Target sequence (YchJ family protein from Sulfurimonadaceae): MSCYCGSDKTYETCCAPYVNGTLPAQHAETLMRARYCAYVLGRGEFLVATTVPARQVPEDADLITAHAKNTSWLKLDILRSVEADSEASVEFKAYYKEADGIMRVHHELSTFIKMEGHWYYDEGEFYHVSIGRNESCPCGSGKKYKKCCGSAV

Starting nanobody (VHH) sequence: QVQLQESGGGLVQAGGSLRLSCAASGTTSNIFETGWYRQAPGKEREFVATIFFINQKAYADSVKGRFTISRDNAKNTVYLQMNSLKPEDTAVYYCAVLRYEITDPSYKEDYWGQGTQVTVSS

Modelled complex:
Amino acid sequence: MSCYCGSDKTYETCCAPYVNGTLPAQHAETLMRARYCAYVLGRGEFLVATTVPARQVPEDADLITAHAKNTSWLKLDILRSVEADSEASVEFKAYYKEADGIMRVHHELSTFIKMEGHWYYDEGEFYHVSIGRNESCPCGSGKKYKKCCGSAV
Amino acid sequence: QVQLQESGGGLVQAGGSLRLSCAASGTTSNIFETGWYRQAPGKEREFVATIFFINQKAYADSVKGRFTISRDNAKNTVYLQMNSLKPEDTAVYYCAVLRYEITDPSYKEDYWGQGTQVTVSS
Repeated sequence: MSCYCGSDKTYETCCAPYVNGTLPAQHAETLMRARYCAYVLGRGEFLVATTVPARQVPEDADLITAHAKNTSWLKLDILRSVEADSEASVEFKAYYKEADGIMRVHHELSTFIKMEGHWYYDEGEFYHVSIGRNESCPCGSGKKYKKCCGSAV
Repeated sequence: QVQLQESGGGLVQAGGSLRLSCAASGTTSNIFETGWYRQAPGKEREFVATIFFINQKAYADSVKGRFTISRDNAKNTVYLQMNSLKPEDTAVYYCAVLRYEITDPSYKEDYWGQGTQVTVSS
């Protein structure tokens, strides 16, 4: 079964070692992919633990888990990844559905900071994005968006 | 219940800067999102900027590159740093908080401040 992050590996060989704490992520993109998987799986504790320490709020773990219950994350596309020695950025699109069944896009430029040998999520700037009604549906069905994930259930 | 106190508004010349603050008190747990909105006379309230609890941010196109939203968790305060102000930025600025009910995540409550006036003279 392919990893939720969209790599060709299984989850168990791709992101699970990082989400489970077995291995530290050596690159910001690796961490970003693992954080996406944690969001899909409702692993709020991982998302808190991998946020810049000064900004960690332990109570956010439950809030993330509650939000994950109401969100169906469907696809991750990494658009750009730039990494320096102690700073990095990863630009991505994450496709999701809410209770209305309509697919939407979260487009974010995330920044990461390396502190004491460990990468942490710093912050993200996201943009309003629409999916064109006549575009091929991002779900991969082969249908136009308006006839697939762009219709309310 | 959440109470919101905005501050930092005032009169400033075009090109100037202001920093708005939104201090939250009361039941401040489970705040999912804090945002700034503005309303000019005779116009509808419009989105300015927002910050999520995990430090994701978004801006209206009209303020992008000029305004910065940030959060101080220790003070339960969200800031809007407004630089390169223009007369068209003149409005009452409102802080709004969206709070999640953990036991029923489909249930959300929003809270609004009373607003702070920003006036940018040419």

The site combined a helical face of the target, including L63, I64, H67 and N70, with a strand running through E123 to F126. The starting binder's CDR2 paired with that strand and reached across to the helix, where CDR1 and CDR3 also rested. Residues are numbered sequentially along each chain, without an antibody numbering scheme. All structures and effects described here were computed, and binding was never measured.

## Candidate 1

N55->W/P105->F had a strongly negative predicted effect. Binder N55 had hydrogen-bonded to target E123 and G124, while P105 lay against target A66 and N70. The mutant could not be placed reliably, so neither bulky replacement could be singled out as the cause.

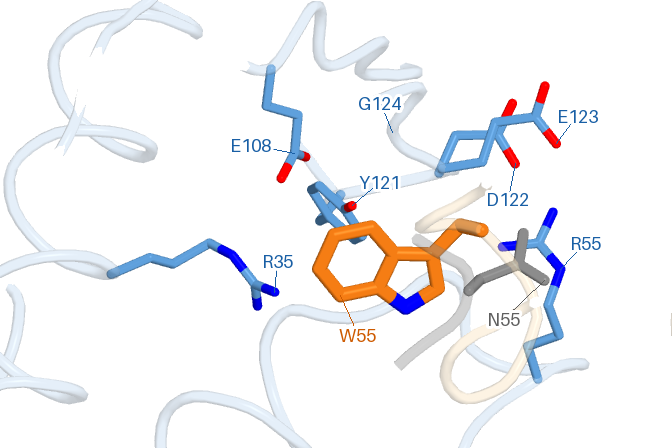
N55->W laid onto the earlier pose near target R55, E123 and G124, with the old side chain gray, the new one orange and target residues blue. These views use one predicted model apiece and draw its polar contacts as dashes; the text follows the consensus of the predictions, so the two can differ.

## Candidate 2

N55->Y/I102->V left predicted binding about the same and was not kept. The binder adopted a different pose, with Y55 against target V48, T51, D60 and I64. Its residue 102 left target D62 and L63 for the region around M103, making this an alternative arrangement with no evident advantage.

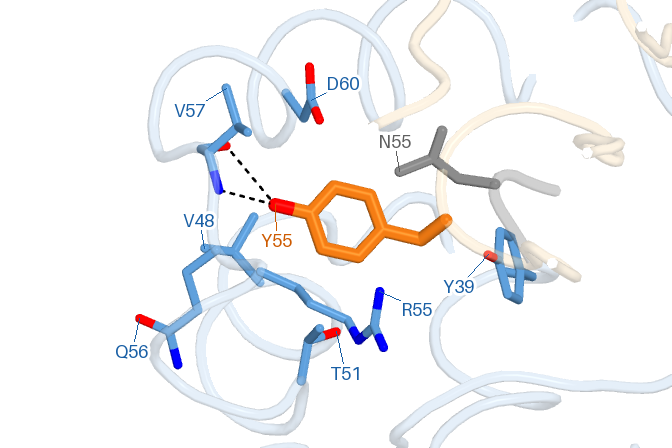
N55->Y near target V48, T51 and D60, with the old binder laid onto the new pose.

## Candidate 3

P105->V was neutral in the calculation, and the starting design remained the running best. Valine covered target A66 and N70 as proline had, although the backbone hydrogen bond to N70 disappeared. That bond therefore seemed dispensable.

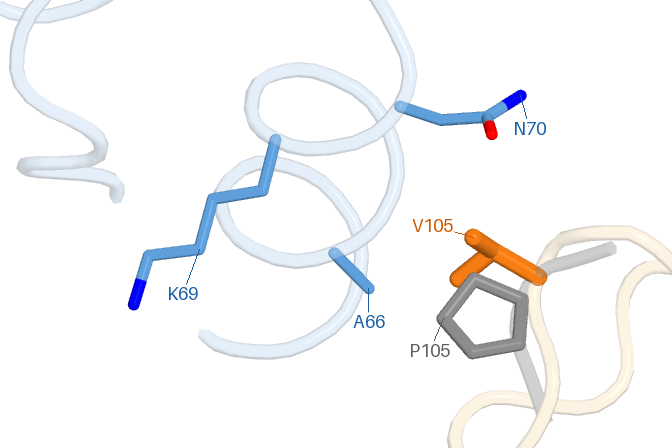
P105->V beside target A66, K69 and N70.

## Candidate 4

F53->I gave a better predicted binder, which became the running best. Isoleucine met the same target residues as phenylalanine: D60, L63 and I64. Elsewhere, binder N30 reached target L63, and binder Q56 stopped packing against target E108. A compact, branched side chain may have fitted the helix surface better than a flat ring.

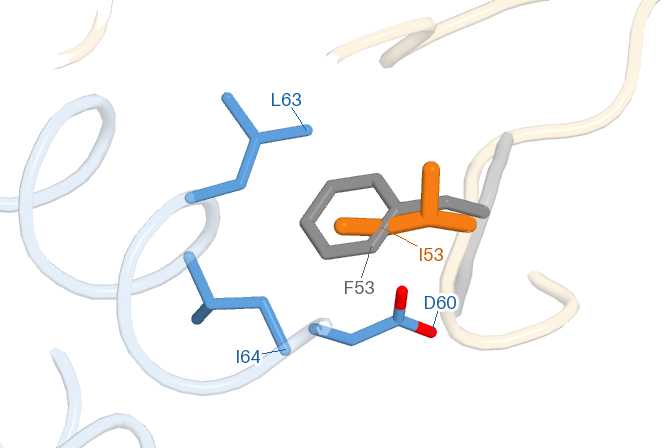
F53->I against target D60, L63 and I64.

## Candidate 5

T50->I/I54->R was predicted to bind far more weakly. Binder residue 50 lost its steady contact with target F126. R54 still touched target I64 and reached Y39, but brought a positive charge close to target R35. Repulsion and lost packing were both plausible causes.

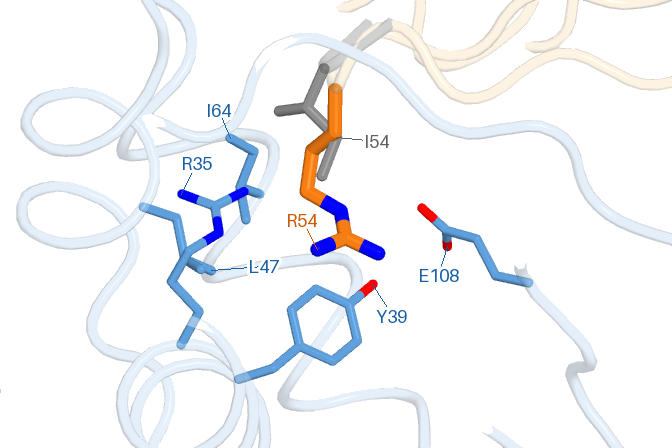
I54->R among target R35, Y39 and I64.

## Candidate 6

T50->V/S106->N made no appreciable difference to the prediction and was set aside. Valine, similar in shape to threonine, preserved the contact with target F126, suggesting that the hydroxyl was not essential. Binder residue 106 only grazed target N70 in either form.

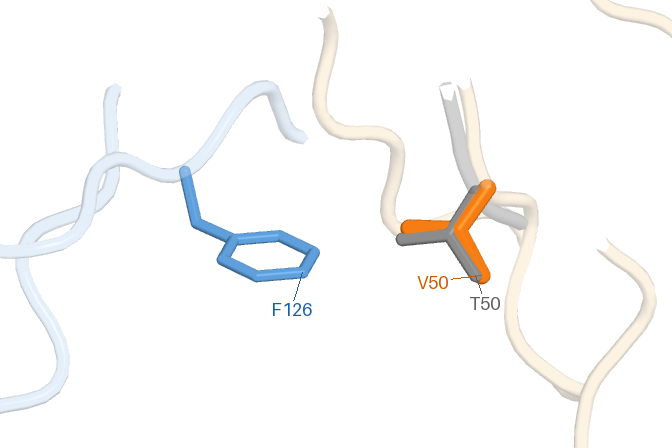
T50->V next to target F126.

## Candidate 7

I53->L/A58->P was strongly disfavored by the calculation. The pose changed, and binder residue 53 abandoned target D60, L63 and I64 for Y39 and W73. Binder P58 stayed on target F126 and also met G124. Proline restricts the backbone and may have disturbed the neighboring strand pairing, although its effect was not separated from that of leucine.

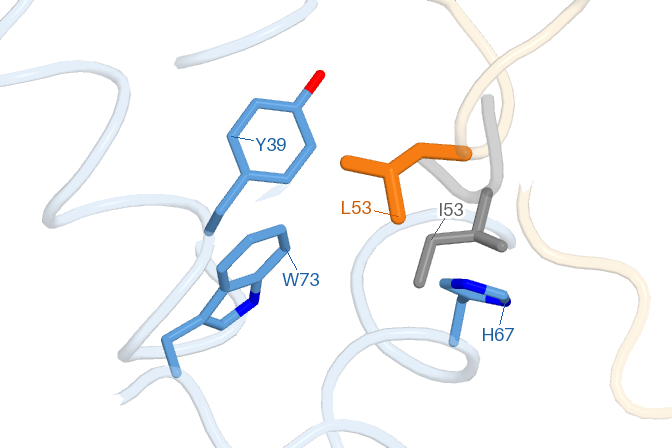
I53->L near target Y39, H67 and W73, with the old binder laid onto the new pose.

## Candidate 8

I102->W/S106->T produced a poorer predicted binder. Binder I102 had touched target D62 and L63, whereas tryptophan retained only D62. Binder T106 remained peripheral, and P105 lost its packing against target N70. The loss of nonpolar contact with target L63 may have contributed.

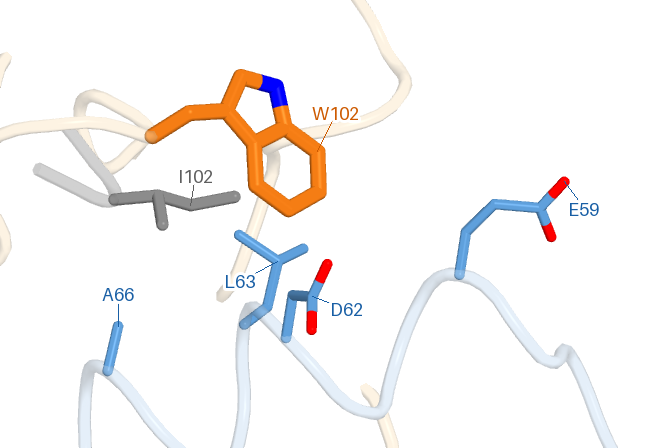
I102->W near target D62, L63 and A66.

## Candidate 9

With N55->G/I102->P, the design was less likely to bind, by the model. Glycine only skimmed target R55, E123 and G124, where asparagine had supplied packing and a backbone hydrogen bond. Proline kept target L63 but lost D62. Contact thus thinned at both the strand and the helix, and either loss could have mattered.

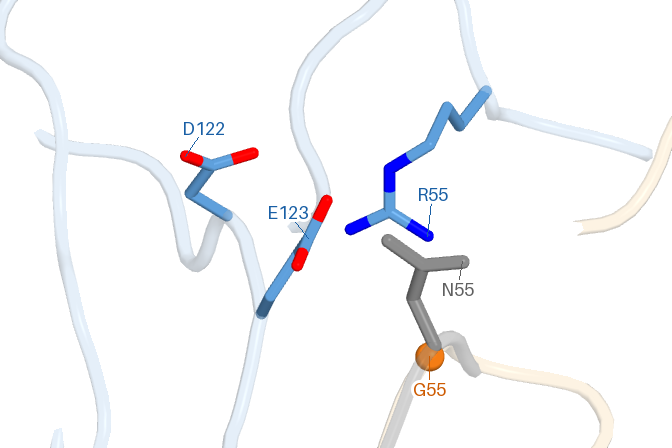
N55->G beside target R55, D122 and E123.

## Candidate 10

A58->L was predicted to bind about as well as the running best and was not adopted. Leucine extended alanine's contact with target F126 to Y127 and H128. There was apparently room for a larger side chain here, but little reward for filling it.

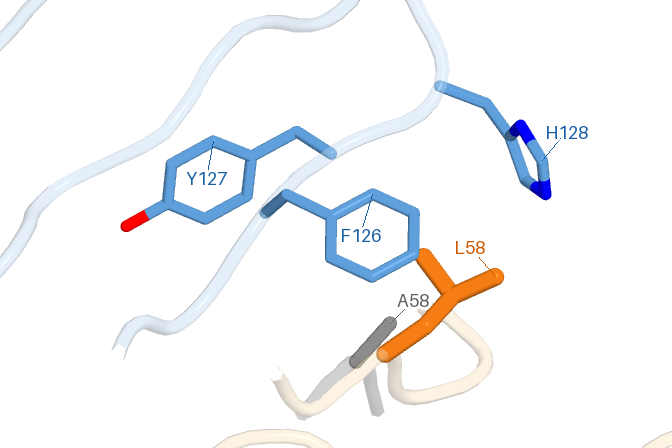
A58->L alongside target F126, Y127 and H128.

## Candidate 11

For A58->Y/Y100->R, the predicted effect was neutral, and the running best was unchanged. Binder Y58 spanned target F126 to H128, as leucine had. R100 largely gave up the former tyrosine's packing against target L63 and H67. Either that packing mattered little here or the mutations offset each other.

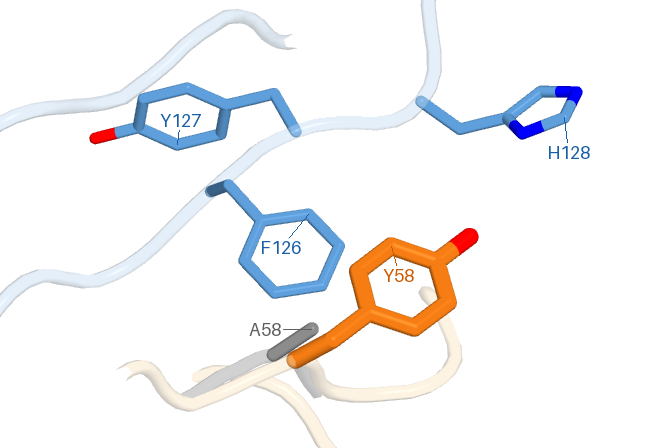
A58->Y alongside target F126, Y127 and H128.

## Candidate 12

F32->W/I54->L was predicted to bind more tightly, and both mutations were carried forward. The larger ring of W32 kept target L63 and H67 and added I64, which binder residue 54 also continued to touch. Binder Q56 switched its hydrogen bond from target E108 to Y39. Fuller coverage of the nonpolar helix face was a reasonable explanation, though neither mutation was tested alone.

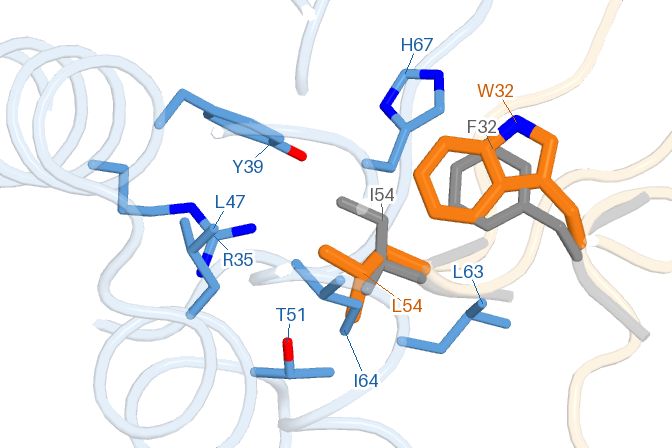
F32->W and I54->L around target L63, I64 and H67.

## Candidate 13

L54->F/Y100->R had a negative predicted effect. Phenylalanine reached beyond target I64 to Y39, L47, V48, T51 and Y121, but binder I53 lost target L63. Arginine gave up the tyrosine's hydrogen bond to target H67 and most of its packing. Because Y100->R had appeared in a neutral pair, crowding by F54 was a possible cause, although the background differed.

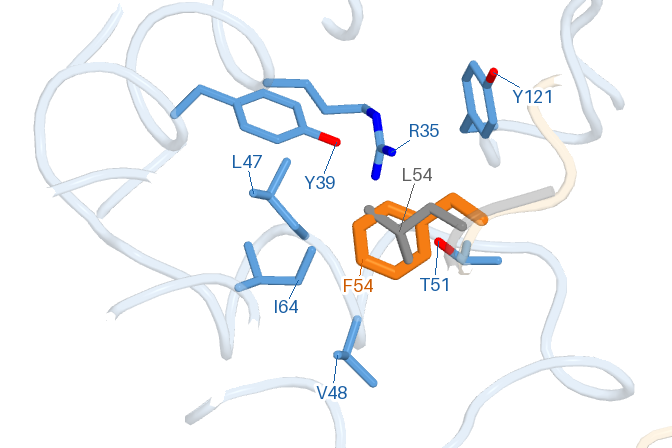
L54->F among target Y39, L47, I64 and Y121.

## Candidate 14

F52->L/P105->V was favored by the calculation and became the running best. Leucine took over the phenylalanine's contact with target F126. Valine touched target A66 and N70, whereas proline in the preceding running best had packed only against N70. The earlier neutral result for P105->V pointed toward L52 as the source of the gain, though its contacts did not show why.

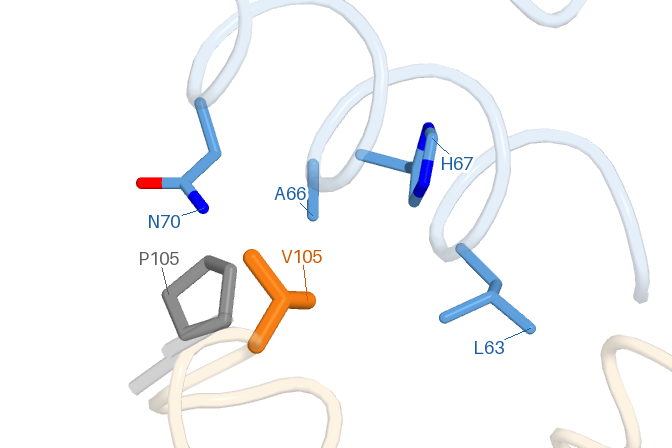
P105->V near target A66, H67 and N70.

## Candidate 15

I53->D/Q56->H yielded a much poorer predicted binder. Aspartate lost the contact with target L63 and placed a negative charge beside target D60. Histidine kept target F126 and formed hydrogen bonds to Y39, E108 and Y121. Those bonds did not rescue the design, perhaps because repulsion and the burial of a charge cost more.

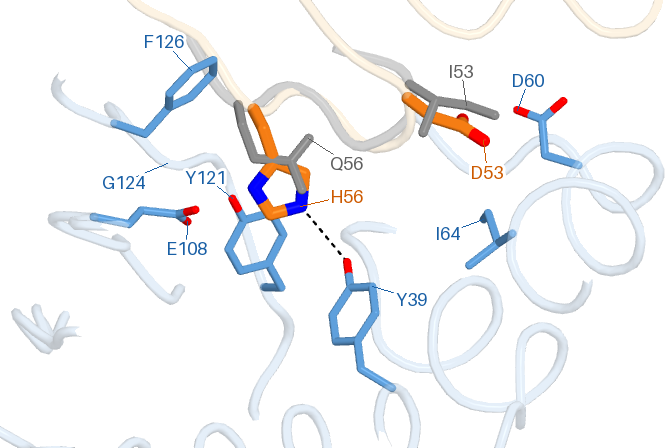
I53->D and Q56->H with target Y39, D60, I64, E108 and Y121.

## Candidate 16

V105->P left the prediction essentially unchanged, so valine was retained. The restored proline touched target A66 and N70, just as valine did. Since the reversion carried no evident penalty, it supported F52->L as the useful mutation in candidate 14.

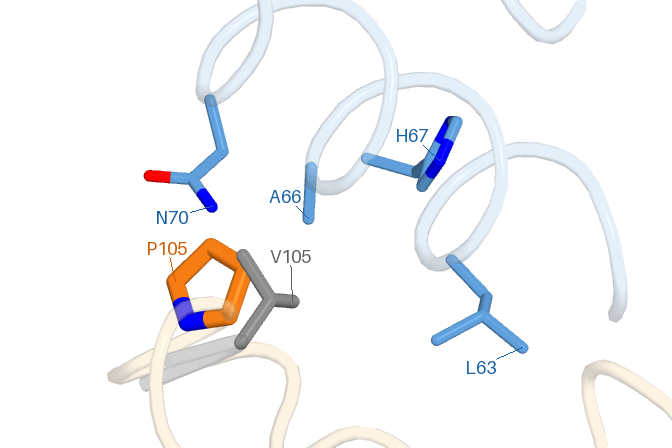
V105->P near target A66, H67 and N70.

## Candidate 17

Q56->I/K57->V made binding far less likely, by the model. Binder V57 kept the backbone hydrogen bonds to target G124 and F126 but lacked lysine's salt bridge to E123. Binder N55 also lost its hydrogen bond to that glutamate, while I56 put a nonpolar group against target E108. Backbone pairing alone seemed unable to compensate for losing polar side chains beside these acids.

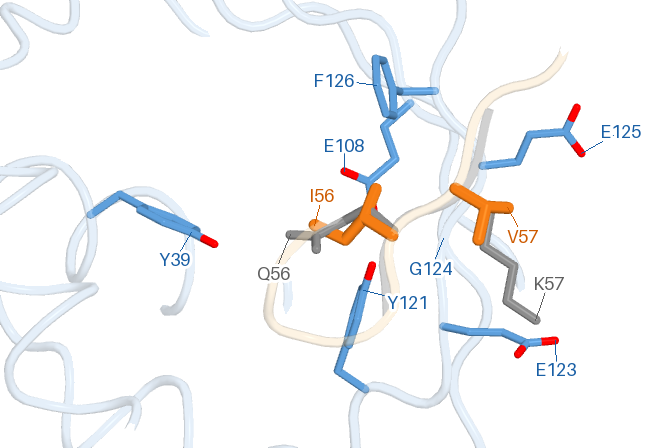
Q56->I and K57->V with target E108, E123, E125 and F126.

## Candidate 18

L54->K/V105->I was predicted to bind much more weakly. Lysine still touched target I64, and I105 added target H67 to A66 and N70, but the pose shifted and binder I53 lost target I64. As with arginine earlier, a positive charge at binder position 54 may have suited the largely nonpolar surroundings poorly, although neither was tested alone.

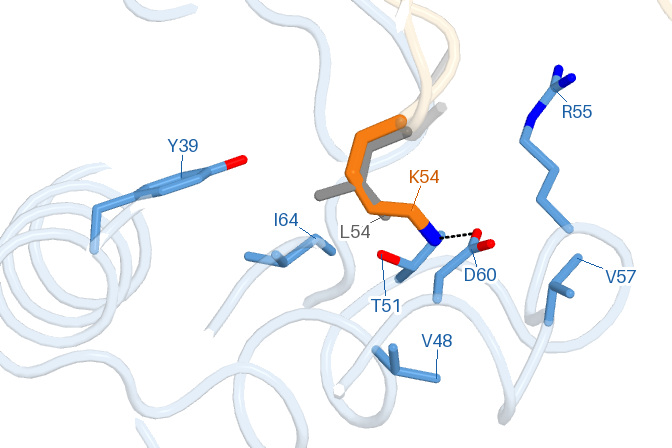
L54->K near target V48, T51, D60 and I64.

## The final design

Candidate 14 was the best design overall, carrying F32->W/F52->L/F53->I/I54->L/P105->V. It was a far better predicted binder than the starting nanobody, and its interface was modelled with confidence.

Final sequence: QVQLQESGGGLVQAGGSLRLSCAASGTTSNIWETGWYRQAPGKEREFVATILILNQKAYADSVKGRFTISRDNAKNTVYLQMNSLKPEDTAVYYCAVLRYEITDVSYKEDYWGQGTQVTVSS

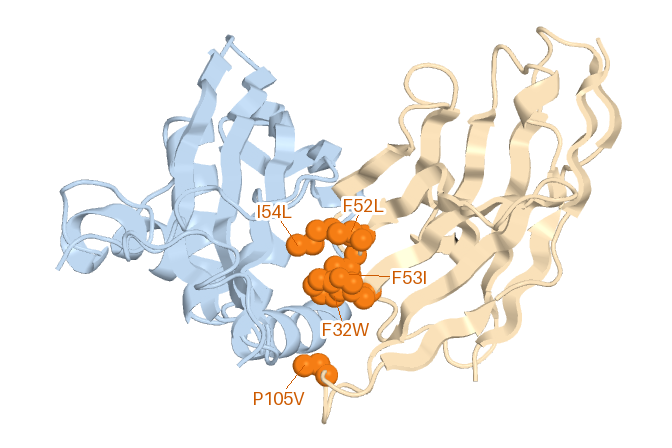
The final complex, with the target pale blue, the binder pale orange and side chains that differ from the start as orange spheres.

## What the target wants from a binder

On the helix, the predictions favored nonpolar coverage of target L63, I64 and H67, using isoleucine at binder position 53 and tryptophan at 32 together with leucine at 54. Binder Y100 and I102 completed this surface, and either valine or proline served at 105.

Along the strand, they favored keeping the backbone pairing and polar partners for the target's acids: binder N55 and K57 at target E123, with binder K64 also bridging to target E125. Around target F126, the binder did best with leucine at 52, accepted threonine or valine at 50, and gained nothing evident from enlarging 58.

The disfavored designs all carried paired mutations, so the warnings are inferences. The predictions argued against a negative charge at binder position 53, a positive charge or aromatic ring at 54, glycine or tryptophan at 55, proline at 58, tryptophan or proline at 102, and nonpolar replacement of binder Q56 and K57.